Designing an antibody Fv against an XRE family transcriptional regulator

The target, an XRE family transcriptional regulator from Bacillota: MIRCKLSAILGERRIKIRELERRSGVSLNTLLSLYHERAKGVTFDVLDRICKALDIQPGDLLVRVPDEGGEKK

The starting Fv, with VH and VL each numbered sequentially: VH: EVQLQQSGAELVKPGASVKLSCTASGFTVTDYYMHWVKQRPEQGLEWIGRIYLEDGDIRYDPKFQGKATITADTSSNSAYLQVSSLTSEDTAVYYCARDDDDSPAMDYWGQGTSVTVSS VL: DIQMTQTTSSLSASLGDRVTISCRASQDINYQVNWYQQKPDGTVKLLIYYADFLQSGVPSRFSGSGSGTDYSLTISNLEQEDVATYFCQQFFSSPWTFGGGTKLEIK

Co-folded model of the target and the binder:
Amino acid sequence: MIRCKLSAILGERRIKIRELERRSGVSLNTLLSLYHERAKGVTFDVLDRICKALDIQPGDLLVRVPDEGGEKK
Amino acid sequence: EVQLQQSGAELVKPGASVKLSCTASGFTVTDYYMHWVKQRPEQGLEWIGRIYLEDGDIRYDPKFQGKATITADTSSNSAYLQVSSLTSEDTAVYYCARDDDDSPAMDYWGQGTSVTVSS
Amino acid sequence: DIQMTQTTSSLSASLGDRVTISCRASQDINYQVNWYQQKPDGTVKLLIYYADFLQSGVPSRFSGSGSGTDYSLTISNLEQEDVATYFCQQFFSSPWTFGGGTKLEIK
Repeated sequence: MIRCKLSAILGERRIKIRELERRSGVSLNTLLSLYHERAKGVTFDVLDRICKALDIQPGDLLVRVPDEGGEKK
Repeated sequence: EVQLQQSGAELVKPGASVKLSCTASGFTVTDYYMHWVKQRPEQGLEWIGRIYLEDGDIRYDPKFQGKATITADTSSNSAYLQVSSLTSEDTAVYYCARDDDDSPAMDYWGQGTSVTVSS
Repeated sequence: DIQMTQTTSSLSASLGDRVTISCRASQDINYQVNWYQQKPDGTVKLLIYYADFLQSGVPSRFSGSGSGTDYSLTISNLEQEDVATYFCQQFFSSPWTFGGGTKLEIK
């Protein structure tokens, strides 16, 4: 599965989500969905804006982790 | 300790204006969205609008456009609500609230200011 | 405007009960709902934000749930101090709007 590390990055840097909204121009709805890992995707434009605002690479934000064991639905 | 202290109750005449204050302690008013909420007697809550002073970002419910004016002042660490052309419909308790910048929610509220128009 | 509907305006329950207060949005609000408690003296307090996150300092017997248009606040092990009116509030779009409130009474 793909995990989004936005909450961890913001927490480590002490950046509030509304501050990221202001810096990136990405909508709060989109940022909240990524932050709480409720999003099912992200556009390249959104990904670029977040990475630029945080000075990170896409691979810092999105990581492939092993699927959760036992859950098949 | 985060606190919002609102100005005292107002008894005002129809057609006048009133300006309510909300003074913050434990945080700087420019670092947060500050909201105003109206509650008429025995009724629910109505969002009036918000200000983020740093960016000059001010938003109103369209129902309050021209009726309400929200400002803030860094030197007094306060937010203000002015309500103009008062009628009996403006008789209410008015709350200020801080918006948690990490999640859009009014995490601290003032005690409310009662405004009574006429009588 | 997004209308938030709390169909139950008044609710009576006993100490120790579990109660659930419902809130329906007029459109999908993608979890963008908060819950507030207003005590009889007018004091307002945030309980739950973003559908199901517990605000700091709020007892864990409060919880939120839901998705799409339907959201709920649950109070477990009801205590006397829980006598209040409970409001849901959406922040999905401006203007922010509240439900009509649910007044909870004990006994």

All structures and changes in binding here are computational predictions, unconfirmed by measurement.

Problem: The starting Fv is the first reference. VH D55 and S103 graze target R22 and R18, respectively. VL Y50 lies against target L32, H36 and R38, and VL F53 against H36. What does VH D55L/S103G with VL Y50L/F53R do?

Solution: It is predicted to destabilize the complex greatly, and no reliable pose emerges. Losing both rings and placing arginine near target R38 may contribute.

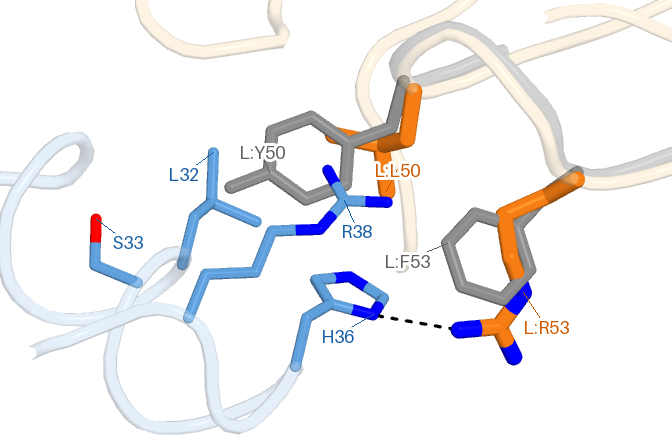
VL Y50L/F53R near target L32, H36 and R38, with old side chains gray, new ones orange and target residues blue. Dashes in these pictures mark polar contacts in a single prediction; the discussion ignores those that don't recur across predictions.

Problem: VH Y32 skims target K16, while VH D102 rests on K16 and hydrogen-bonds to the target I17 backbone. How does VH Y32D/D102Y fare?

Solution: The pair is predicted to be neutral, so the reference stays. VH D32 forms a salt bridge with target K16, and VH Y102 leans on the same lysine. VH D101 loses its bridge to target R22, perhaps offsetting the gain.

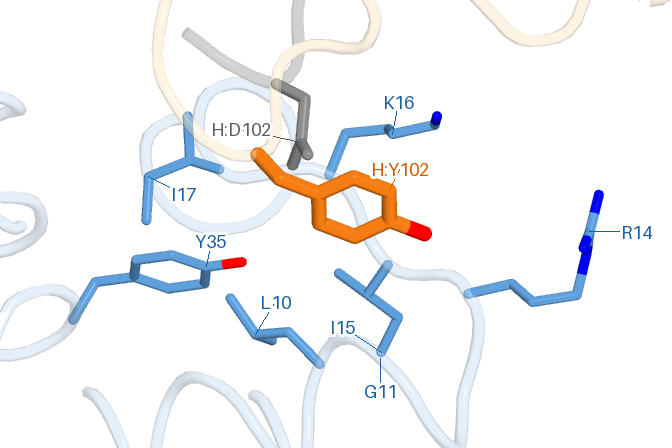
VH D102Y beside target I15, K16, I17 and Y35.

Problem: VH Y33 and P104 contact target R18, VH P104 and VL F91 meet target L32, and VL F92 brushes target N29. What follows from VH Y33I/P104S with VL F91H/F92M?

Solution: The variant is predicted to bind far worse, and its placement is uncertain. More polar neighbors may suit the leucine poorly, though no swap can be singled out.

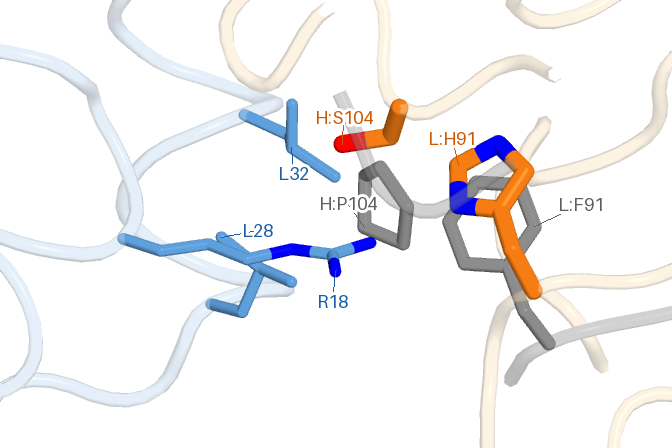
VH P104S and VL F91H near target R18, L28 and L32.

Problem: VH D100 and D101 hydrogen-bond to target R18, and D101 also bridges to target R22. VL Q32 bonds to target N29, and VL Y50 covers target L32, H36 and R38. What about VH D100I/D101P with VL Q32E/Y50N?

Solution: This is expected to hurt badly, leaving no dependable pose. Plausibly, the basic target misses the CDR-H3 acids, and proline cannot donate a backbone hydrogen bond.

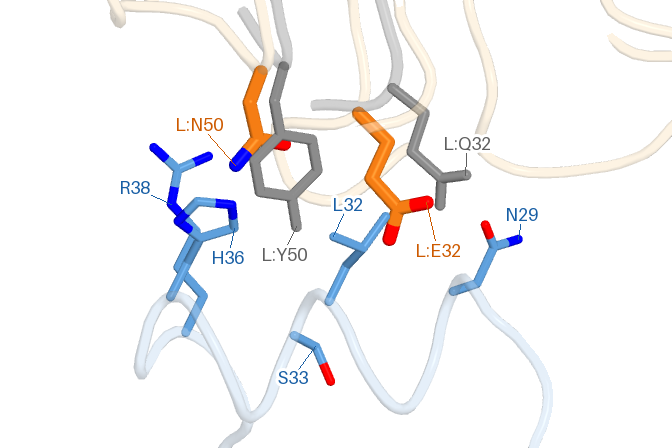
VL Q32E/Y50N near target N29, L32, H36 and R38.

Problem: VH D100 makes a backbone hydrogen bond with target R18, and VL F53 sits against target H36. What is the effect of VH D100Q with VL F53Q?

Solution: The variant is predicted to bind worse. VH Q100 keeps the bond, but VL Q53 leaves H36 and only grazes target R38. VH D101 trades its bridge to target R22 for one to K16. The lost ring contact may be part of the cost.

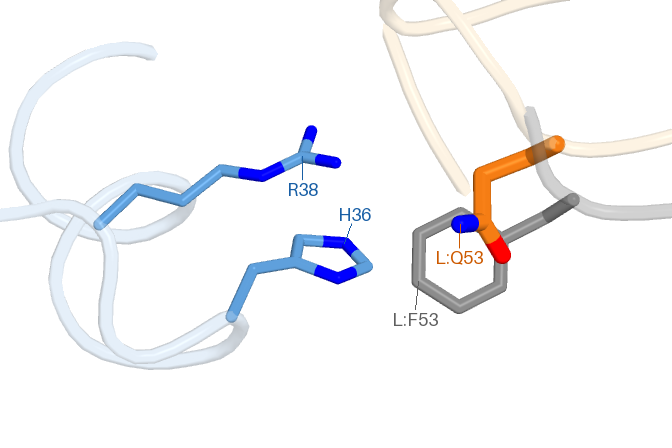
VL F53Q beside target H36 and R38.

Problem: VH P104 touches target R18 and L32, while VL Y31, Y50 and F53 together cover target L32, H36 and R38. How does VH P104N with VL Y31F/Y50P/F53S compare?

Solution: It is predicted to be strongly deleterious, with no trustworthy pose. Stripping the rings from CDR-L2 is one likely cause.

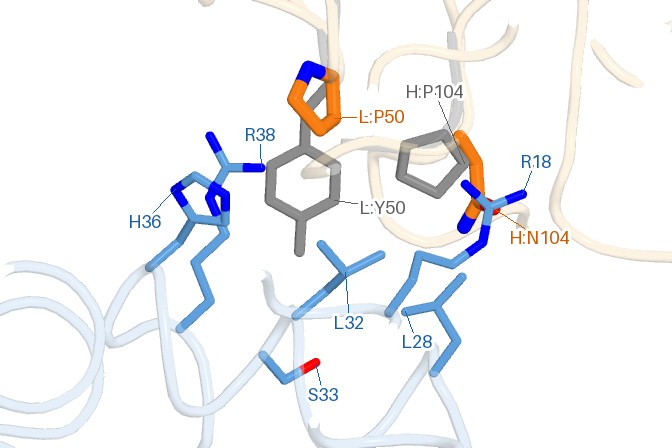
VL Y50P and VH P104N, overlaid on the reference pose, near target R18, L32, H36 and R38.

Problem: VH D31 has no lasting target contact, and VH D102 meets target K16 and the I17 backbone. What does VH D31Y/D102Y do?

Solution: It is predicted to stabilize the complex and becomes the reference. VH Y31 makes a backbone hydrogen bond with target K16. VH Y102 nestles among target L10, I15, K16, I17 and Y35, bonding to the I15 backbone and making a backbone bond with H36. This largely nonpolar patch seems to suit a ring with a polar tip. Yet the same tyrosine brought no net gain alongside VH Y32D, so context appears to matter.

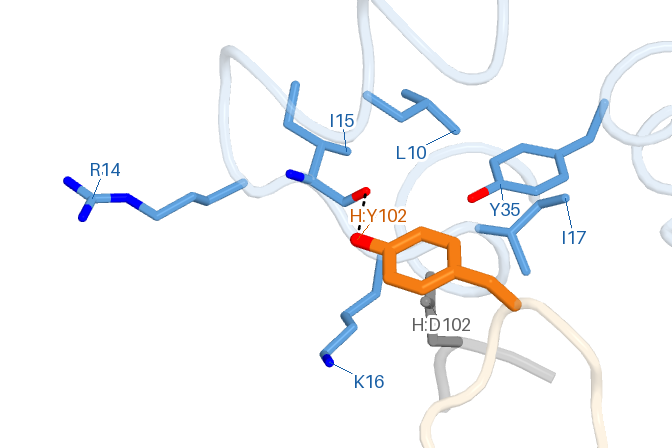
VH D102Y among target L10, I15, K16, I17 and Y35.

Problem: VH Y33 rests on target R18, VL Q32 bonds to target N29, VL Y50 spans target L32, H36 and R38, and VL D52 bridges to R38. How does VH Y33D with VL Q32L/Y50D/D52E fare?

Solution: Binding is predicted to be much worse, and the pose is unresolved. Extra negative charge may be a poor substitute for aromatic packing, even beside arginines.

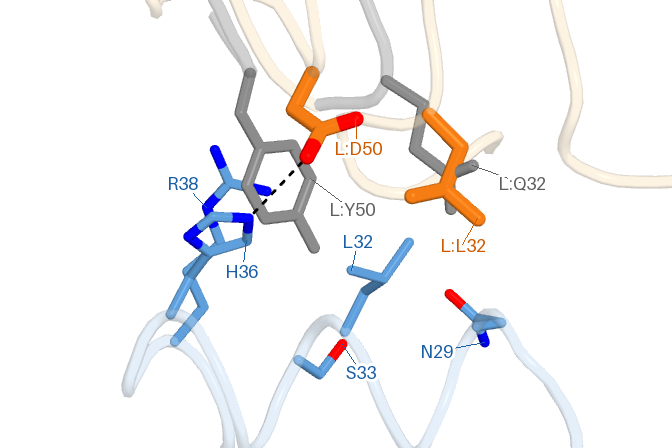
VL Q32L/Y50D near target N29, L32, H36 and R38.

Problem: VH Y31 bonds to target K16, and VH Y102 fills the patch around target I15. VL Q32 and D52 engage target N29 and R38, respectively. What comes of VH Y31D/Y102D with VL Q32Y/D52G?

Solution: The swaps are expected to hurt greatly, and no credible pose results. They undo the earlier gain and remove a salt-bridging acid, both probable costs.

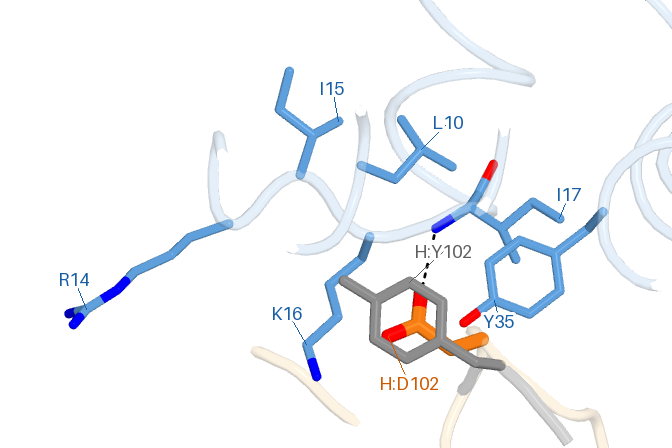
VH Y102D near target L10, I15, I17 and Y35.

Problem: VH Y32 now lacks a steady contact, VH P104 touches target L32, VL Y31 lies on target R38, and VL F92 skims target N29. What about VH Y32D/P104S with VL Y31D/F92K?

Solution: This variant is predicted to be beneficial, and all four swaps pass into the new reference. VH D32 bridges to target K16, VL D31 to target R38, and the unchanged VH E54 to target R22. VH S104 still touches target L32, while VL K92 makes a backbone hydrogen bond with target N29. Better charge pairing is a likely reason, although VH D101 loses a bridge to target R18.

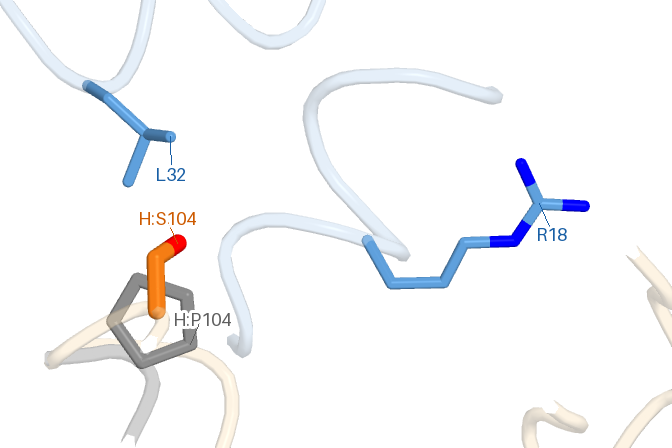
VH P104S beside target R18 and L32.

Problem: VH Y52 lies against target R18. VL Y50 covers target L32, H36 and R38, with a backbone bond to R38. What does VH Y52D with VL Y50F do?

Solution: It is predicted to destabilize the complex severely. VL F50 keeps the tyrosine's contacts. VH D52 and E54 bridge to target K16, while the bridges from VH D32 to K16 and VH E54 to target R22 disappear. This rearrangement points toward the VH swap, but the missing VL hydroxyl could also matter.

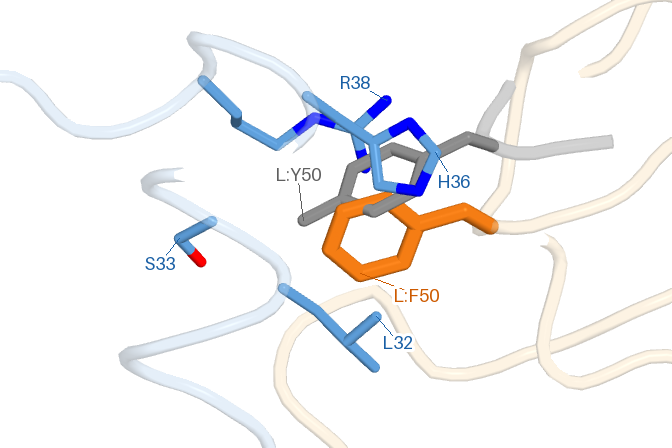
VL Y50F beside target L32, S33, H36 and R38.

Problem: VH Y52 contacts target R18, and VL D31 pairs with target R38. How does VH Y52E with VL D31W compare?

Solution: It is predicted to bind far worse, without a settled pose. The arginines may each lose a suitable partner, a ring for R18 and an acid for R38.

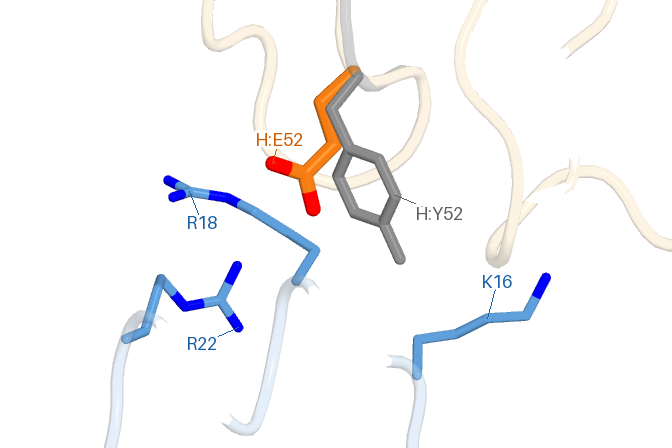
VH Y52E, overlaid on the reference pose, near target K16, R18 and R22.

Problem: VH Y31 and D32 hold target K16, VH Y102 occupies the patch around target I15, and VL D31 bridges to target R38. What follows from VH Y31D/D32Y/Y102D with VL D31N?

Solution: The set is predicted to be highly deleterious, and the Fv cannot be placed reliably. Losing tyrosine packing and salt bridges together probably explains this.

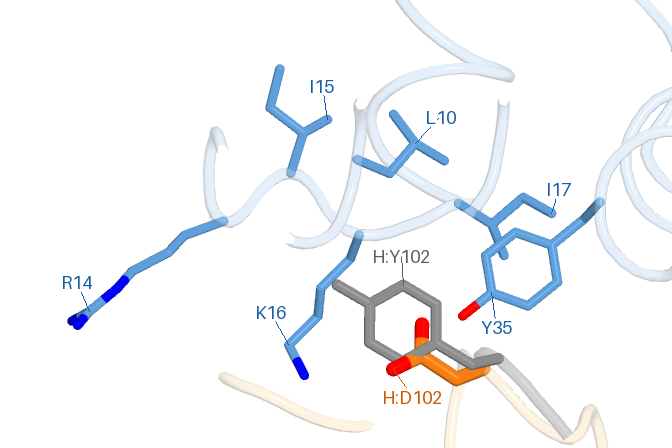
VH Y102D beside target I15, K16, I17 and Y35.

Problem: VH Y31 packs against and bonds to target K16, while VH Y33 only brushes target R18 and E21. What is the effect of VH Y31D/Y33D?

Solution: The pair is expected to hurt a great deal. VH D31 keeps the backbone bond but not the packing. VH D33 bridges to target R18, yet VH D55 loses its own bridge there and VH D32 releases target K16. The added acids may merely displace existing partners.

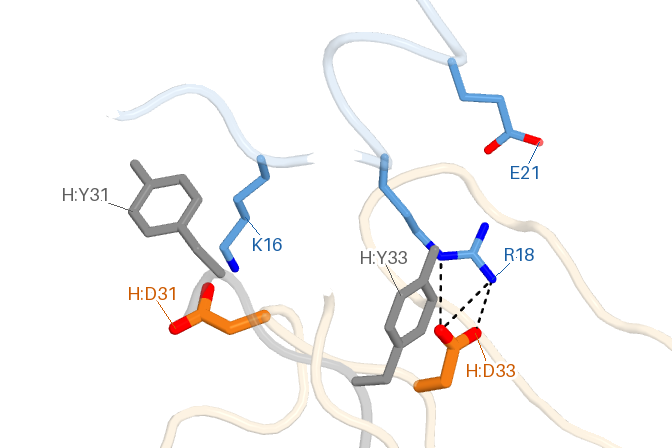
VH Y31D/Y33D near target K16, R18 and E21.

Problem: VH Y52 meets target R18, VH D101 bonds to the target I17 and R18 backbone, and VH Y102 bonds to that of target I15. VL F53 covers target H36 and R38. What about VH Y52W/D101L/Y102V with VL F53L?

Solution: Much worse binding is predicted, with no clear pose. Leucine and valine side chains cannot hydrogen-bond to the target backbone, which may contribute.

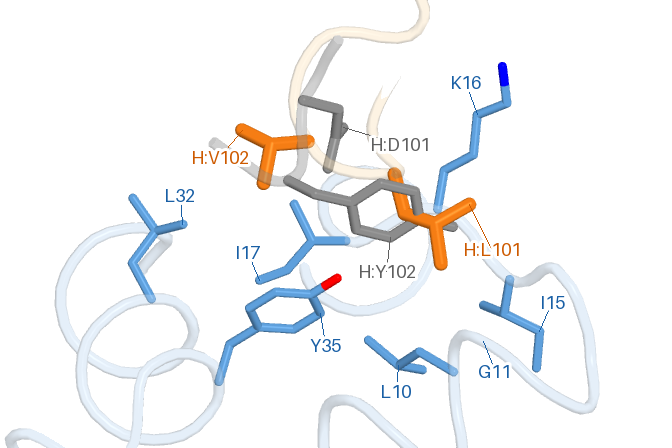
VH D101L/Y102V near target I15, K16, I17 and Y35.

Problem: VH Y31 and D100 make backbone bonds with target K16. VL Q32 grazes target N29 and L32, and VL K92 bonds to N29. How does VH Y31Q/D100Y with VL Q32Y/K92G fare?

Solution: It is predicted to destabilize the complex greatly. With no convincing pose, there are no contacts to explain why.

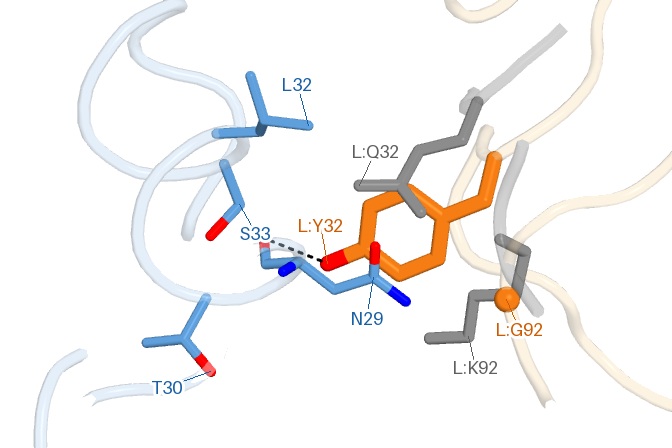
VL Q32Y/K92G near target N29, T30, L32 and S33.

Problem: VH Y31 rests on target K16, and VH Y102 contacts target I15, K16, I17, Y35 and H36. What does VH Y31V/Y102H do?

Solution: The variant is predicted to bind worse. VH V31 makes no lasting contact, and VH H102 keeps only target Y35 and the backbone bond with H36. Histidine may be too short to reach the I15 backbone.

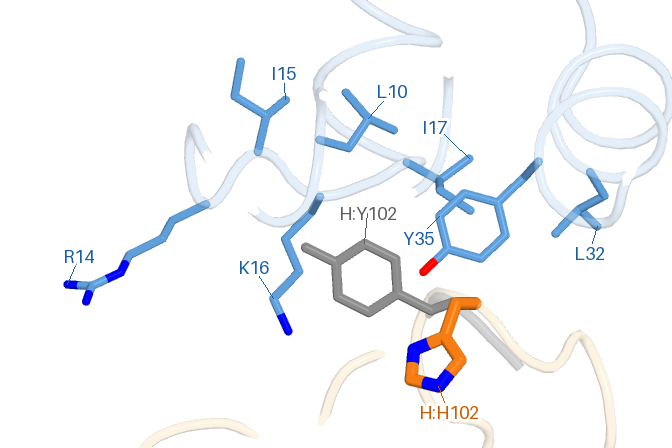
VH Y102H among target I15, K16, I17 and Y35.

Problem: With the same tyrosines holding target K16 and the patch around I15, what comes of VH Y31D/Y102D?

Solution: This reversion is predicted to be strongly deleterious. VH D31 loses touch with the target, and VH D102 retains only target Y35 and H36. Nearby, VH D101 stops packing against target I17, and VH S104 leaves target L32. The tyrosines seem important as a pair, though their separate shares are unknown.

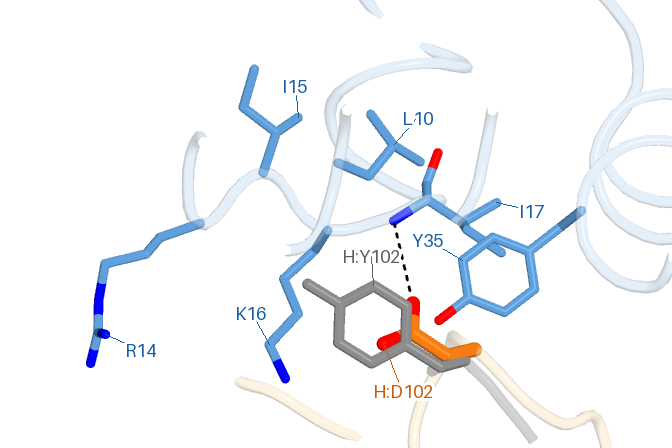
VH Y102D among target L10, I15, K16, I17 and Y35.

The best design carries VH D31Y/Y32D/D102Y/P104S and VL Y31D/F92K. It is predicted to bind far better than the start, with moderate confidence in the modelled interface.

Its sequence: VH: EVQLQQSGAELVKPGASVKLSCTASGFTVTYDYMHWVKQRPEQGLEWIGRIYLEDGDIRYDPKFQGKATITADTSSNSAYLQVSSLTSEDTAVYYCARDDDYSSAMDYWGQGTSVTVSS VL: DIQMTQTTSSLSASLGDRVTISCRASQDINDQVNWYQQKPDGTVKLLIYYADFLQSGVPSRFSGSGSGTDYSLTISNLEQEDVATYFCQQFKSSPWTFGGGTKLEIK

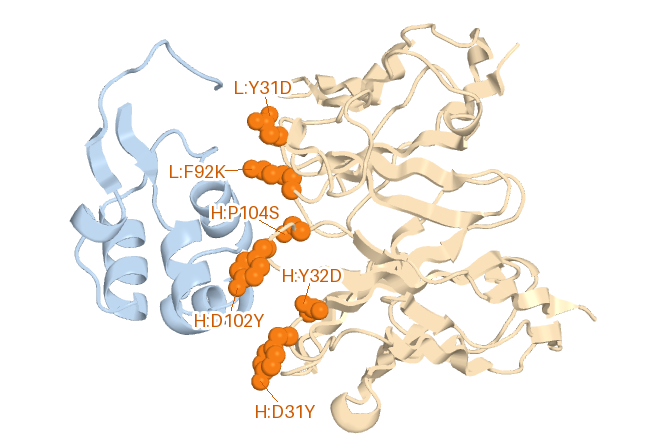
The whole final complex, with the target pale blue, the binder pale orange and side chains that differ from the start as orange spheres.

For this target, the predictions favor tyrosines at VH 31 and 102, the first against target K16 and the second reaching target I15, I17 and Y35. They favor acids facing the basic residues: VH D32 for target K16, VH E54, D55 and D57 for target R18 and R22, and VL D31 and D52 for target R38. They also favor keeping VH D101 along the target backbone, VH Y52 on target R18, and the rings of VL Y50, F53 and F91 over target L32, H36 and R38.

The predictions argue against shrinking those rings or replacing VH Y31, Y33, Y52, Y102 or VL Y50 with acids, even where a new salt bridge forms. Because every variant combines swaps, each single-position preference remains an inference.